Scientist: The target is a DUF192 domain-containing protein from Gammaproteobacteria: MMAINACKDTRQPYRTAQTRLLFERQGIRLQVEVADTEKAWARGLMQREELAADAGMLFVFPDDAVRGVWMKNTLIPLDILFISATGEVVSWLQHVPPCVSDDCEAYYSSKPVRYMLEVNAGFIRRASIRRGDKIIVEPLHKE

The starting nanobody, numbered sequentially along its chain, is: QVQLQESGGGLVQAGGSLRLSCAASGNISSIKGMGWYRQAPGKEREFVAAILPNGRTFYADSVKGRFTISRDNAKNTVYLQMNSLKPEDTAVYYCASIVTGYWGQGTQVTVSS

The predicted pose of the binder on its target:
């Protein structure tokens, strides 16, 4: 997917596919973009120079599997949460470094998962994330 | 671009063994970790096994102790050794890259009772 930075990507900022996440124990809410297609998974947060403190991207997969993250063309450090099909935190990665070289590292979940959440580095510490923490999807229009 | 090709499927009696192969070609450097998945008729695709670049392996609970994933880096090939096969293992088996989303075309495994 390294050649995906081609033309027509300027239309991505107008997507309306967002959702709100509630970290149940903490009472913390994030508003996240949803990546639920192969194209969206491959693009991820590439080329983003910043994220708002309560923003991120939720990757939604069709099955439970070991998931990897590849930081190619990702310009900011991220915290990454791996989330089970029942919405519970399974494992995480803290302060995953940006990478713009031709040889970027990949990082993996500790077991099969259904979702991956990318947020600003530091979120996991500030939210005191624990294994088993429940994350609930909330409709954007109901608040 | 990466191409993945499965082979080694076929018909086998319950209790038997079969070894699947997944040969990779093209831009091999973009392949980080590899996995096996399967889909039985009328069911959702399910994870079977994975092998990471550092050699760590993972298995679905339904296949632990019976299946072994391995890799031959010189041949750019990943294998799935399937022992003690059961009729419930009947499915199309797919290999895929974990990070980059490349999929093979699948190979049929049929386990008769």
């Amino acid at each position: 997917m390294m050649a995906i930075n081609a033309c027509k990507d300027t239309r991505q900022p107008y997507r309306t596919a967002q959702t709100r996440l509630l970290f149940e124990r903490q009472g913390i809410r994030l508003q996240v973009e949803v990546a639920d297609t192969e194209k969206a998974w491959a693009r991820g947060l590439m080329q983003r120079e910043e994220l708002a403190a309560d923003a991120g991207m939720l990757f939604v997969f069709p099955d439970d599997a070991v998931r990897g993250v590849w930081m190619k063309n990702t310009l900011i450090p991220l915290d990454i949460l791996f989330i089970s099909a029942t919405g519970e935190v399974v494992s995480w990665l803290q302060h995953v470094p940006p990478c713009v070289s031709d040889d970027c590292e990949a990082y993996y979940s500790s077991k099969p998962v259904r979702y991956m959440l990318e947020v600003n580095a530091g979120f996991i510490r500030r939210a005191s994330i624990r294994r088993g923490d429940k994350i609930i999807v909330e409709p954007l229009h109901k608040e | 671009q990466v191409q993945l090709q499965e082979s080694g499927g076929g018909l086998v009696q319950a209790g038997g063994s079969l070894r699947l192969s997944c040969a990779a070609s093209g831009n091999i450097s973009s392949i980080k970790g590899m996995g096996w998945y399967r889909q039985a008729p009328g069911k959702e695709r399910e994870f079977v096994a994975a092998i990471l670049p550092n050699g760590r392996t993972f298995y679905a609970d339904s296949v632990k102790g019976r299946f072994t994933i391995s890799r031959d880096n010189a041949k750019n090939t990943v294998y799935l050794q399937m022992n003690s096969l059961k009729p419930e293992d009947t499915a199309v088996y797919y290999c895929a890259s974990i990070v980059t989303g490349y999929w093979g075309q699948g190979t049929q495994v049929t386990v008769s009772s």

Colleague: Every structure and outcome here is predicted, and none comes from measurement.

Scientist: The first trial makes P53D and N54E in the binder's CDR2. P53 rests against target Y108, while N54 has no steady contact. Is the variant predicted to bind more strongly than the start?

Colleague: Yes, more strongly, and it becomes the parent. D53 keeps the packing and adds a hydrogen bond to target Y108, and binder V99 picks up target V69. E54 stays free, so aspartate accepting a hydrogen bond is the likelier cause, though the changes come together.

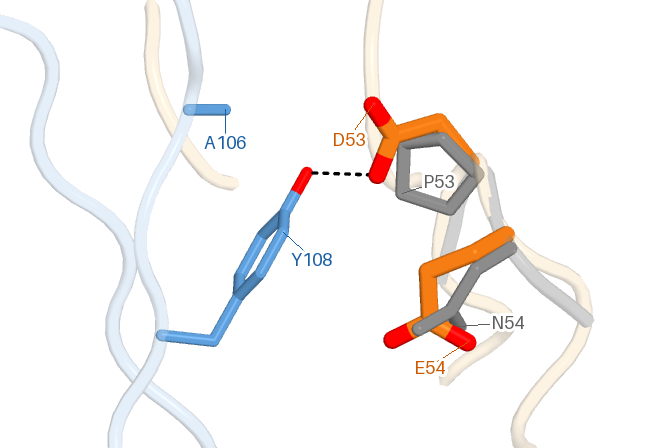
P53D and N54E near target A106 and Y108, with old side chains gray, new ones orange and target residues blue. Each close-up shows one of several predicted models, with close polar atoms joined by dashes; the discussion ignores those that don't recur across predictions.

Scientist: L52Y and D53F alter two contacts with target Y108, and V99I alters a CDR3 residue lying against target G68, V69, W70 and Y108. Predicted gain, loss or wash?

Colleague: A large loss. The variant has no reliable placement on the target. Three larger side chains may overcrowd the area around target Y108.

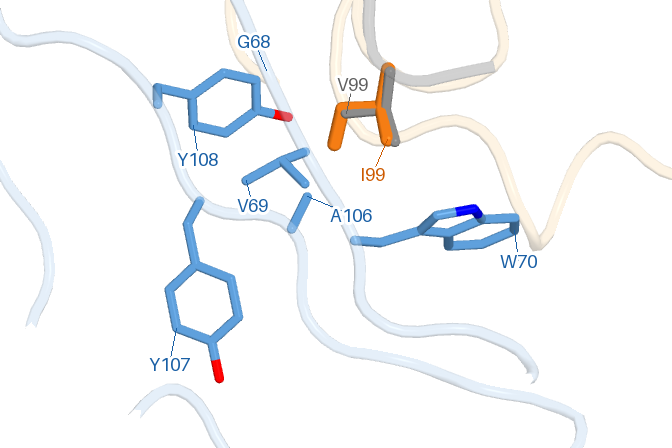
V99I overlaid on the parent's pose, with target G68, V69, W70 and Y108.

Scientist: In CDR2, L52 touches target Y108 and F58 touches target V66. How do L52P and F58Y fare against the parent?

Colleague: Far worse, in the prediction. Both contacts persist, Y58 adds target S110, and binder K32 gains a backbone hydrogen bond to target Y108. However, binder D53 stops packing on that tyrosine, perhaps because proline reshapes the loop.

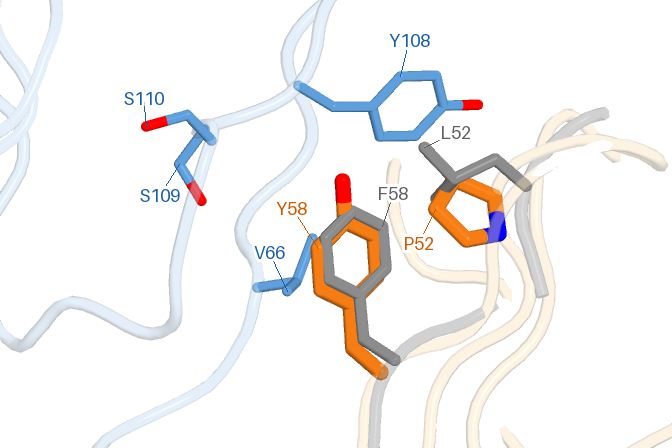
F58Y and L52P with target V66, Y108 and S110.

Scientist: CDR1's G33 makes a backbone hydrogen bond to target Y108, which binder L52 also touches. Are G33N and L52F likely to reinforce the interaction?

Colleague: No, they are predicted to undermine it severely, leaving no trustworthy bound structure. Glycine may allow a close approach that a side chain blocks.

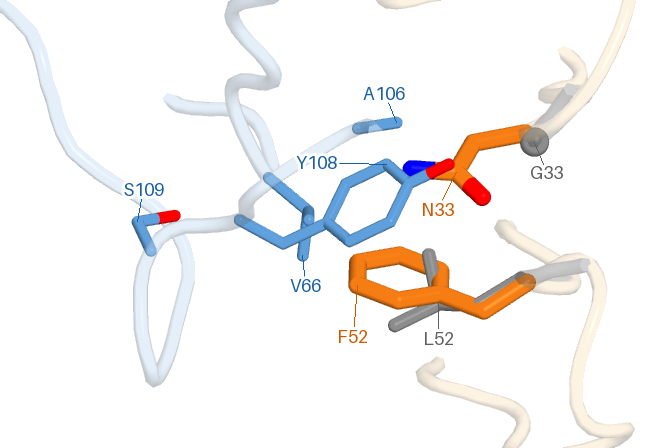
L52F and G33N overlaid on the parent's pose, with target V66, A106 and Y108.

Scientist: G33P replaces that same glycine, and F58W enlarges the ring against target V66. Is predicted binding worse?

Colleague: Yes, much worse, with no dependable pose. Proline restricts the backbone and removes its amide hydrogen, while tryptophan needs more room. Either could be responsible.

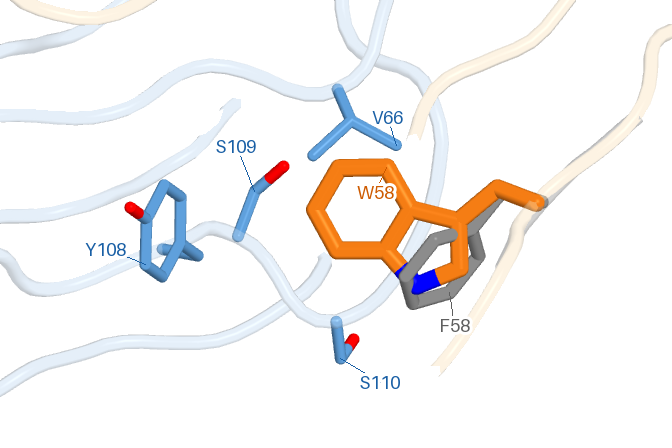
F58W overlaid on the parent's pose, with target V66, Y108 and S110.

Scientist: In CDR1, S30 grazes target W70 and G33 bonds to target Y108. Do S30R and G33E leave binding unchanged?

Colleague: No, predicted binding drops sharply, and the placement is uncertain. Losing the glycine is again a plausible cause.

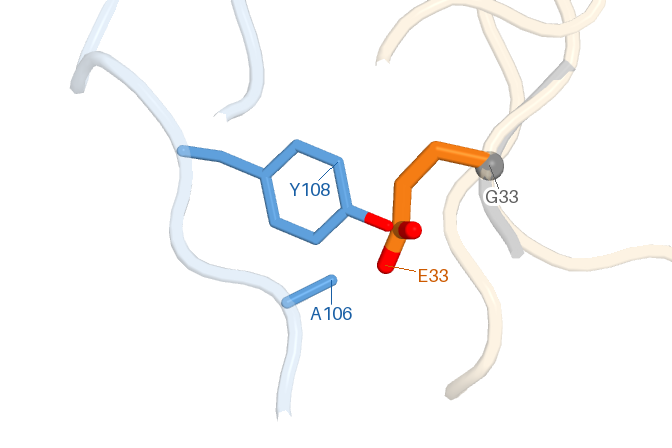
G33E overlaid on the parent's pose, with target A106 and Y108.

Scientist: S30Y enlarges the residue brushing target W70, and D53S shortens the one bonded to target Y108. Is this a stronger binder?

Colleague: No, it is predicted to be far weaker. Serine may not reach the tyrosine as aspartate does, but there is no reliable structure to confirm that.

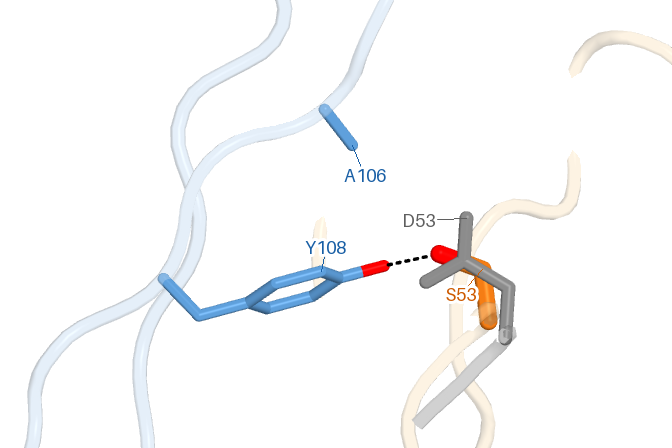
D53S with target A106 and Y108.

Scientist: F58Y adds a hydroxyl to the ring on target V66, and G101Y replaces a CDR3 glycine with no steady contact. Gain, loss or wash?

Colleague: A predicted gain, and this is the new parent. Y58 adds target S110, Y101 lies against target helix residues W41 and A42, and binder framework W103 hydrogen-bonds to target E38. Covering more nonpolar surface with a ring probably helps, though neither change is isolated.

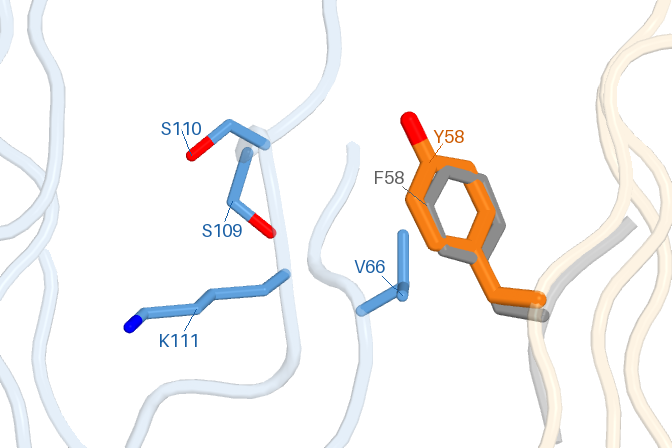
F58Y with target V66 and S110.

Scientist: L52W and D53S both replace residues packed against target Y108. How does that variant fare?

Colleague: Its predicted binding is far worse, with no clear bound arrangement. Tryptophan may be too bulky here, and serine may give up the hydrogen bond.

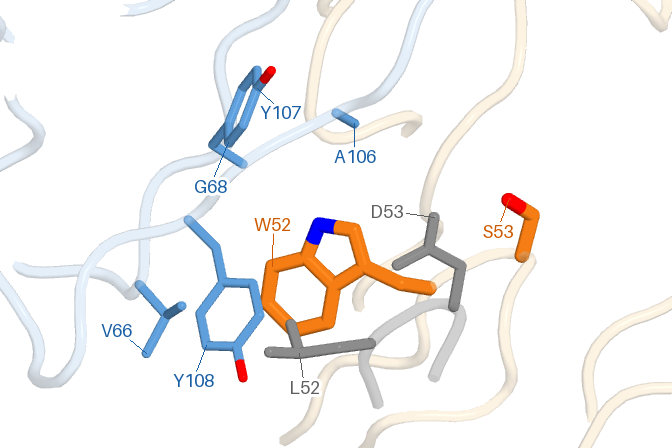
L52W and D53S with target V66, A106 and Y108.

Scientist: In CDR3, I98 touches target R67 and Y108, and Y101 touches target W41 and A42. Are I98V and Y101A likely to reinforce the interaction?

Colleague: No, they are expected to weaken it greatly, and the pose is unreliable. Both remove nonpolar bulk, which plausibly leaves these surfaces poorly covered.

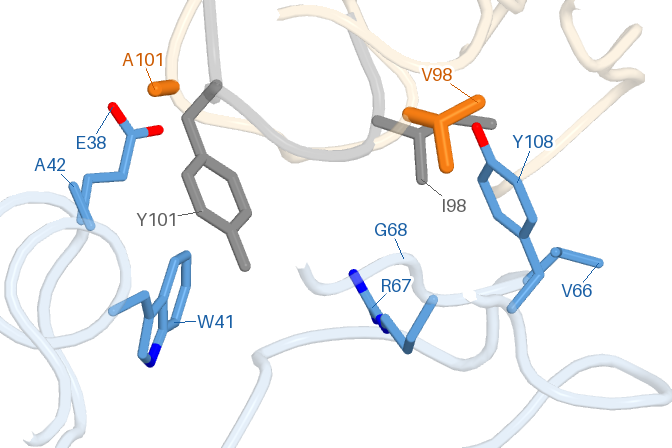
I98V and Y101A overlaid on the parent's pose, with target W41, A42, R67 and Y108.

Scientist: D53S, at the target Y108 contact, now comes with T100P, where CDR3 meets target W70. Is binding worse?

Colleague: Yes, far worse as modelled, with no convincing placement. Proline could distort CDR3, on top of any cost of losing the aspartate.

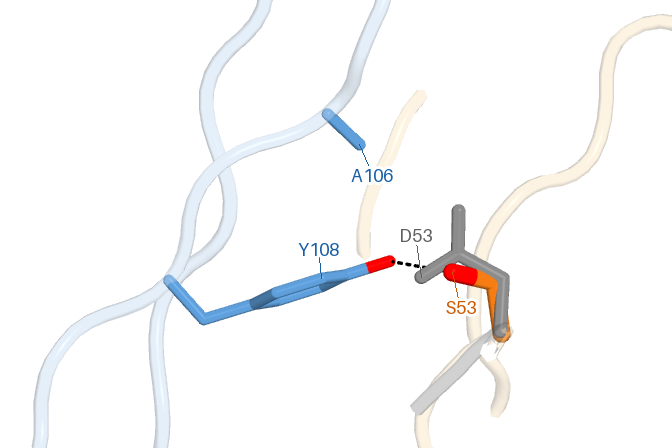
D53S beside target A106 and Y108.

Scientist: S30G trims the residue skimming target W70, and I98V trims the one against target R67 and Y108. Is binding unchanged?

Colleague: No, computed binding falls steeply. Both positions keep their partners, so the contacts don't explain it.

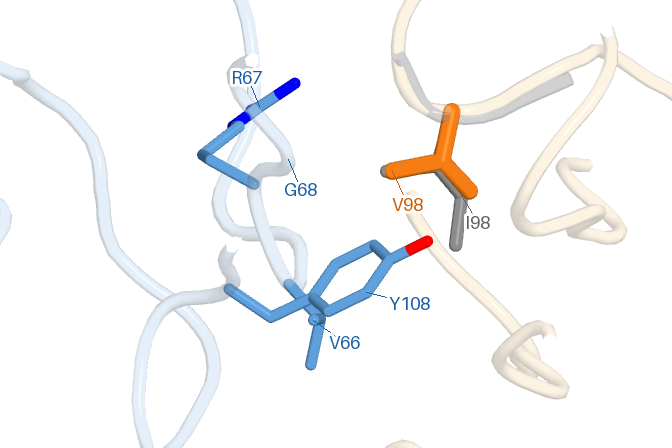
I98V with target R67 and Y108.

Scientist: Binder D53 bonds to target Y108, while its neighbor E54 has no steady partner. Do D53S and E54P make a stronger binder?

Colleague: No, a weaker one by prediction. S53 only grazes target Y108. That tyrosine also loses its backbone bond with binder G33 and its packing with binder V99, while gaining a backbone bond with binder K32. This suggests the loops shift around it.

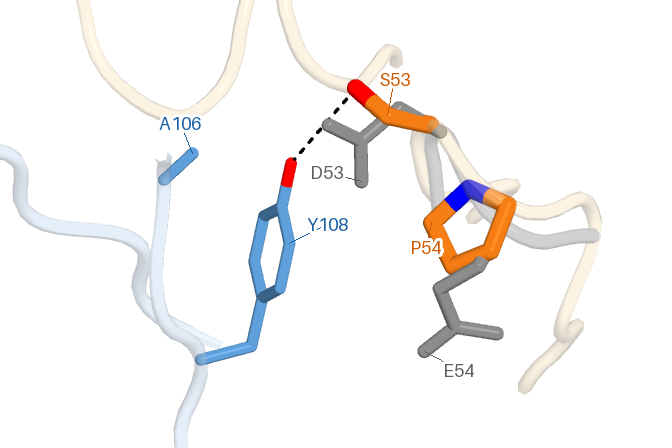
D53S and E54P with target A106 and Y108.

Scientist: CDR1's K32 packs against target W70 and A106, forms a salt bridge with target D103 and bonds to target C104's backbone. Binder G33 and L52 meet target Y108. Are K32R, G33D and L52N a gain, loss or wash?

Colleague: A large predicted loss, without a credible pose. Arginine keeps the charge but alters the geometry, and the other changes remove the glycine and a nonpolar side chain. Any could contribute.

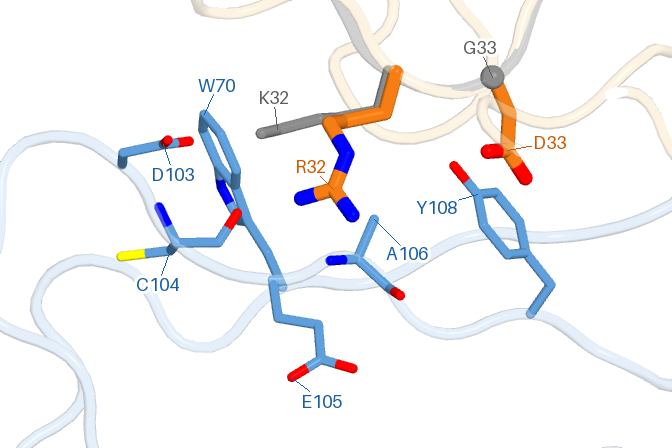
K32R and G33D overlaid on the parent's pose, with target W70, D103, C104 and Y108.

Scientist: In CDR2, L52 touches target Y108, E54 is free, and Y58 touches target V66 and S110. How do L52I, E54G and Y58F fare?

Colleague: Better in the prediction, so this becomes the parent. I52 still meets target Y108, G54 stays free, and F58 keeps target V66 but gives up S110. No added contact explains the gain, though isoleucine's shape or glycine's flexibility might. The hydroxyl at binder position 58 appears dispensable.

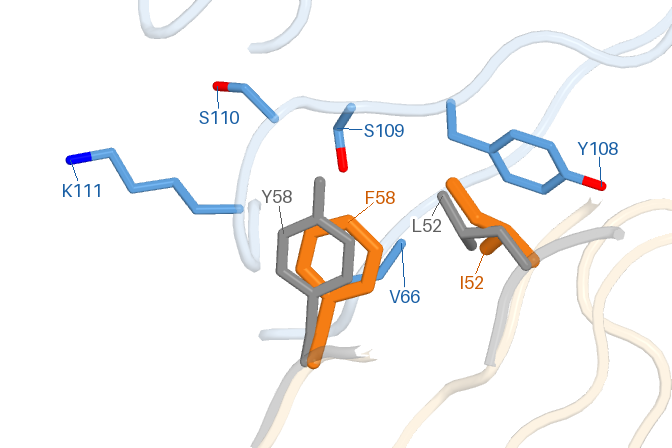
Y58F and L52I with target V66, Y108 and S110.

Scientist: G33R and Y101K put positive charges at the backbone bond to target Y108 and the contact with target W41 and A42. Is the interaction likely to be reinforced?

Colleague: No, it is predicted to suffer badly, and the binder has no reliable placement. Arginine may crowd the backbone contact, and lysine lacks a flat ring to cover the helix.

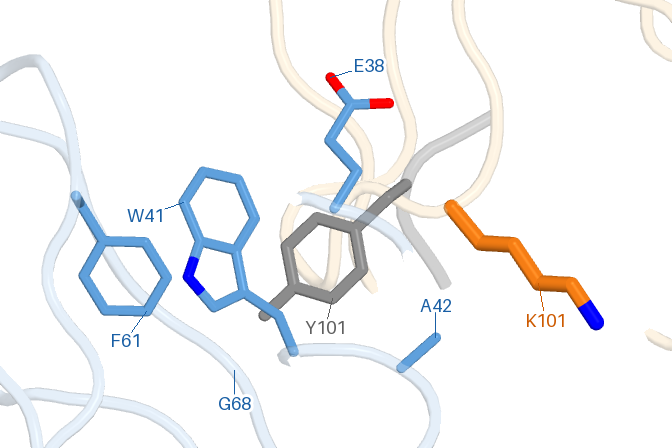
Y101K overlaid on the parent's pose, with target E38, W41 and A42.

Scientist: D53M and T100I put nonpolar side chains where the parent bonds to target Y108 and touches target W70. Is binding worse?

Colleague: Yes, predicted binding is much worse. I100 keeps its contact, but M53 only brushes target Y108, whose backbone bond moves from binder G33 to K32. Binder K32 loses target C104 and binder V99 loses target V69, though binder Y37 gains target A65. The aspartate may help hold the loops in register.

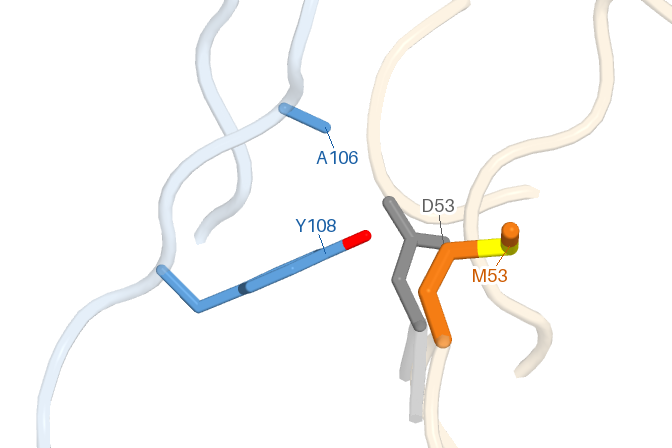
D53M with target A106 and Y108.

Scientist: Binder F58 meets target V66, I98 meets target R67 and Y108, and Y101 meets target W41 and A42. Do F58H, I98V and Y101F leave binding unchanged?

Colleague: No, modelled binding drops a long way. Those contacts survive and F101 adds target F61, but the backbone bond to target Y108 again passes from binder G33 to K32. Histidine's polarity or valine's smaller size may loosen the fit.

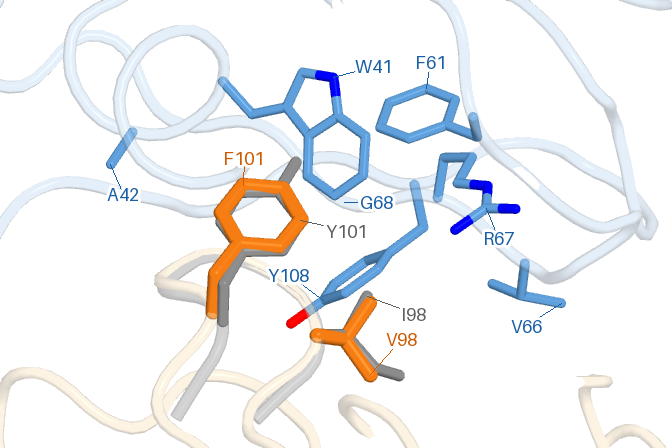
Y101F and I98V with target W41, A42, F61, R67 and Y108.

Scientist: Which design is best overall?

Colleague: The one carrying L52I, P53D, N54G and G101Y, which is predicted to bind far better than the start: QVQLQESGGGLVQAGGSLRLSCAASGNISSIKGMGWYRQAPGKEREFVAAIIDGGRTFYADSVKGRFTISRDNAKNTVYLQMNSLKPEDTAVYYCASIVTYYWGQGTQVTVSS

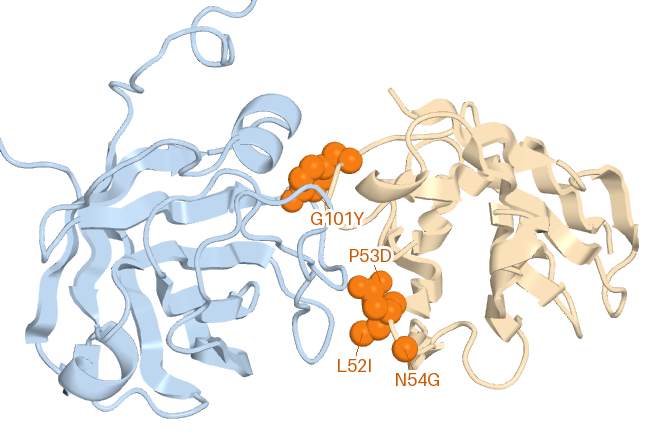
The final complex, with the target pale blue, the binder pale orange and side chains that differ from the start as orange spheres.

Scientist: What does this target want from a binder?

Colleague: The predictions favor surrounding target Y108 with glycine at binder position 33, a branched nonpolar residue at 52, aspartate at 53 and isoleucine at 98. Binder K32 supplies a positive charge for target D103 and joins binder V99 and T100 against target W70. Aromatic rings suit binder position 58, on target V66, and 101, on target W41 and A42. In the framework, F47 covers target A65 and P112, R45 pairs with target D63, and W103 bonds to target E38.

The predictions disfavor variants with a side chain at binder position 33, an aromatic or proline at 52, a replacement for D53, valine at 98 or alanine or lysine in place of Y101. Every trial combines changes, so each of these preferences remains an inference.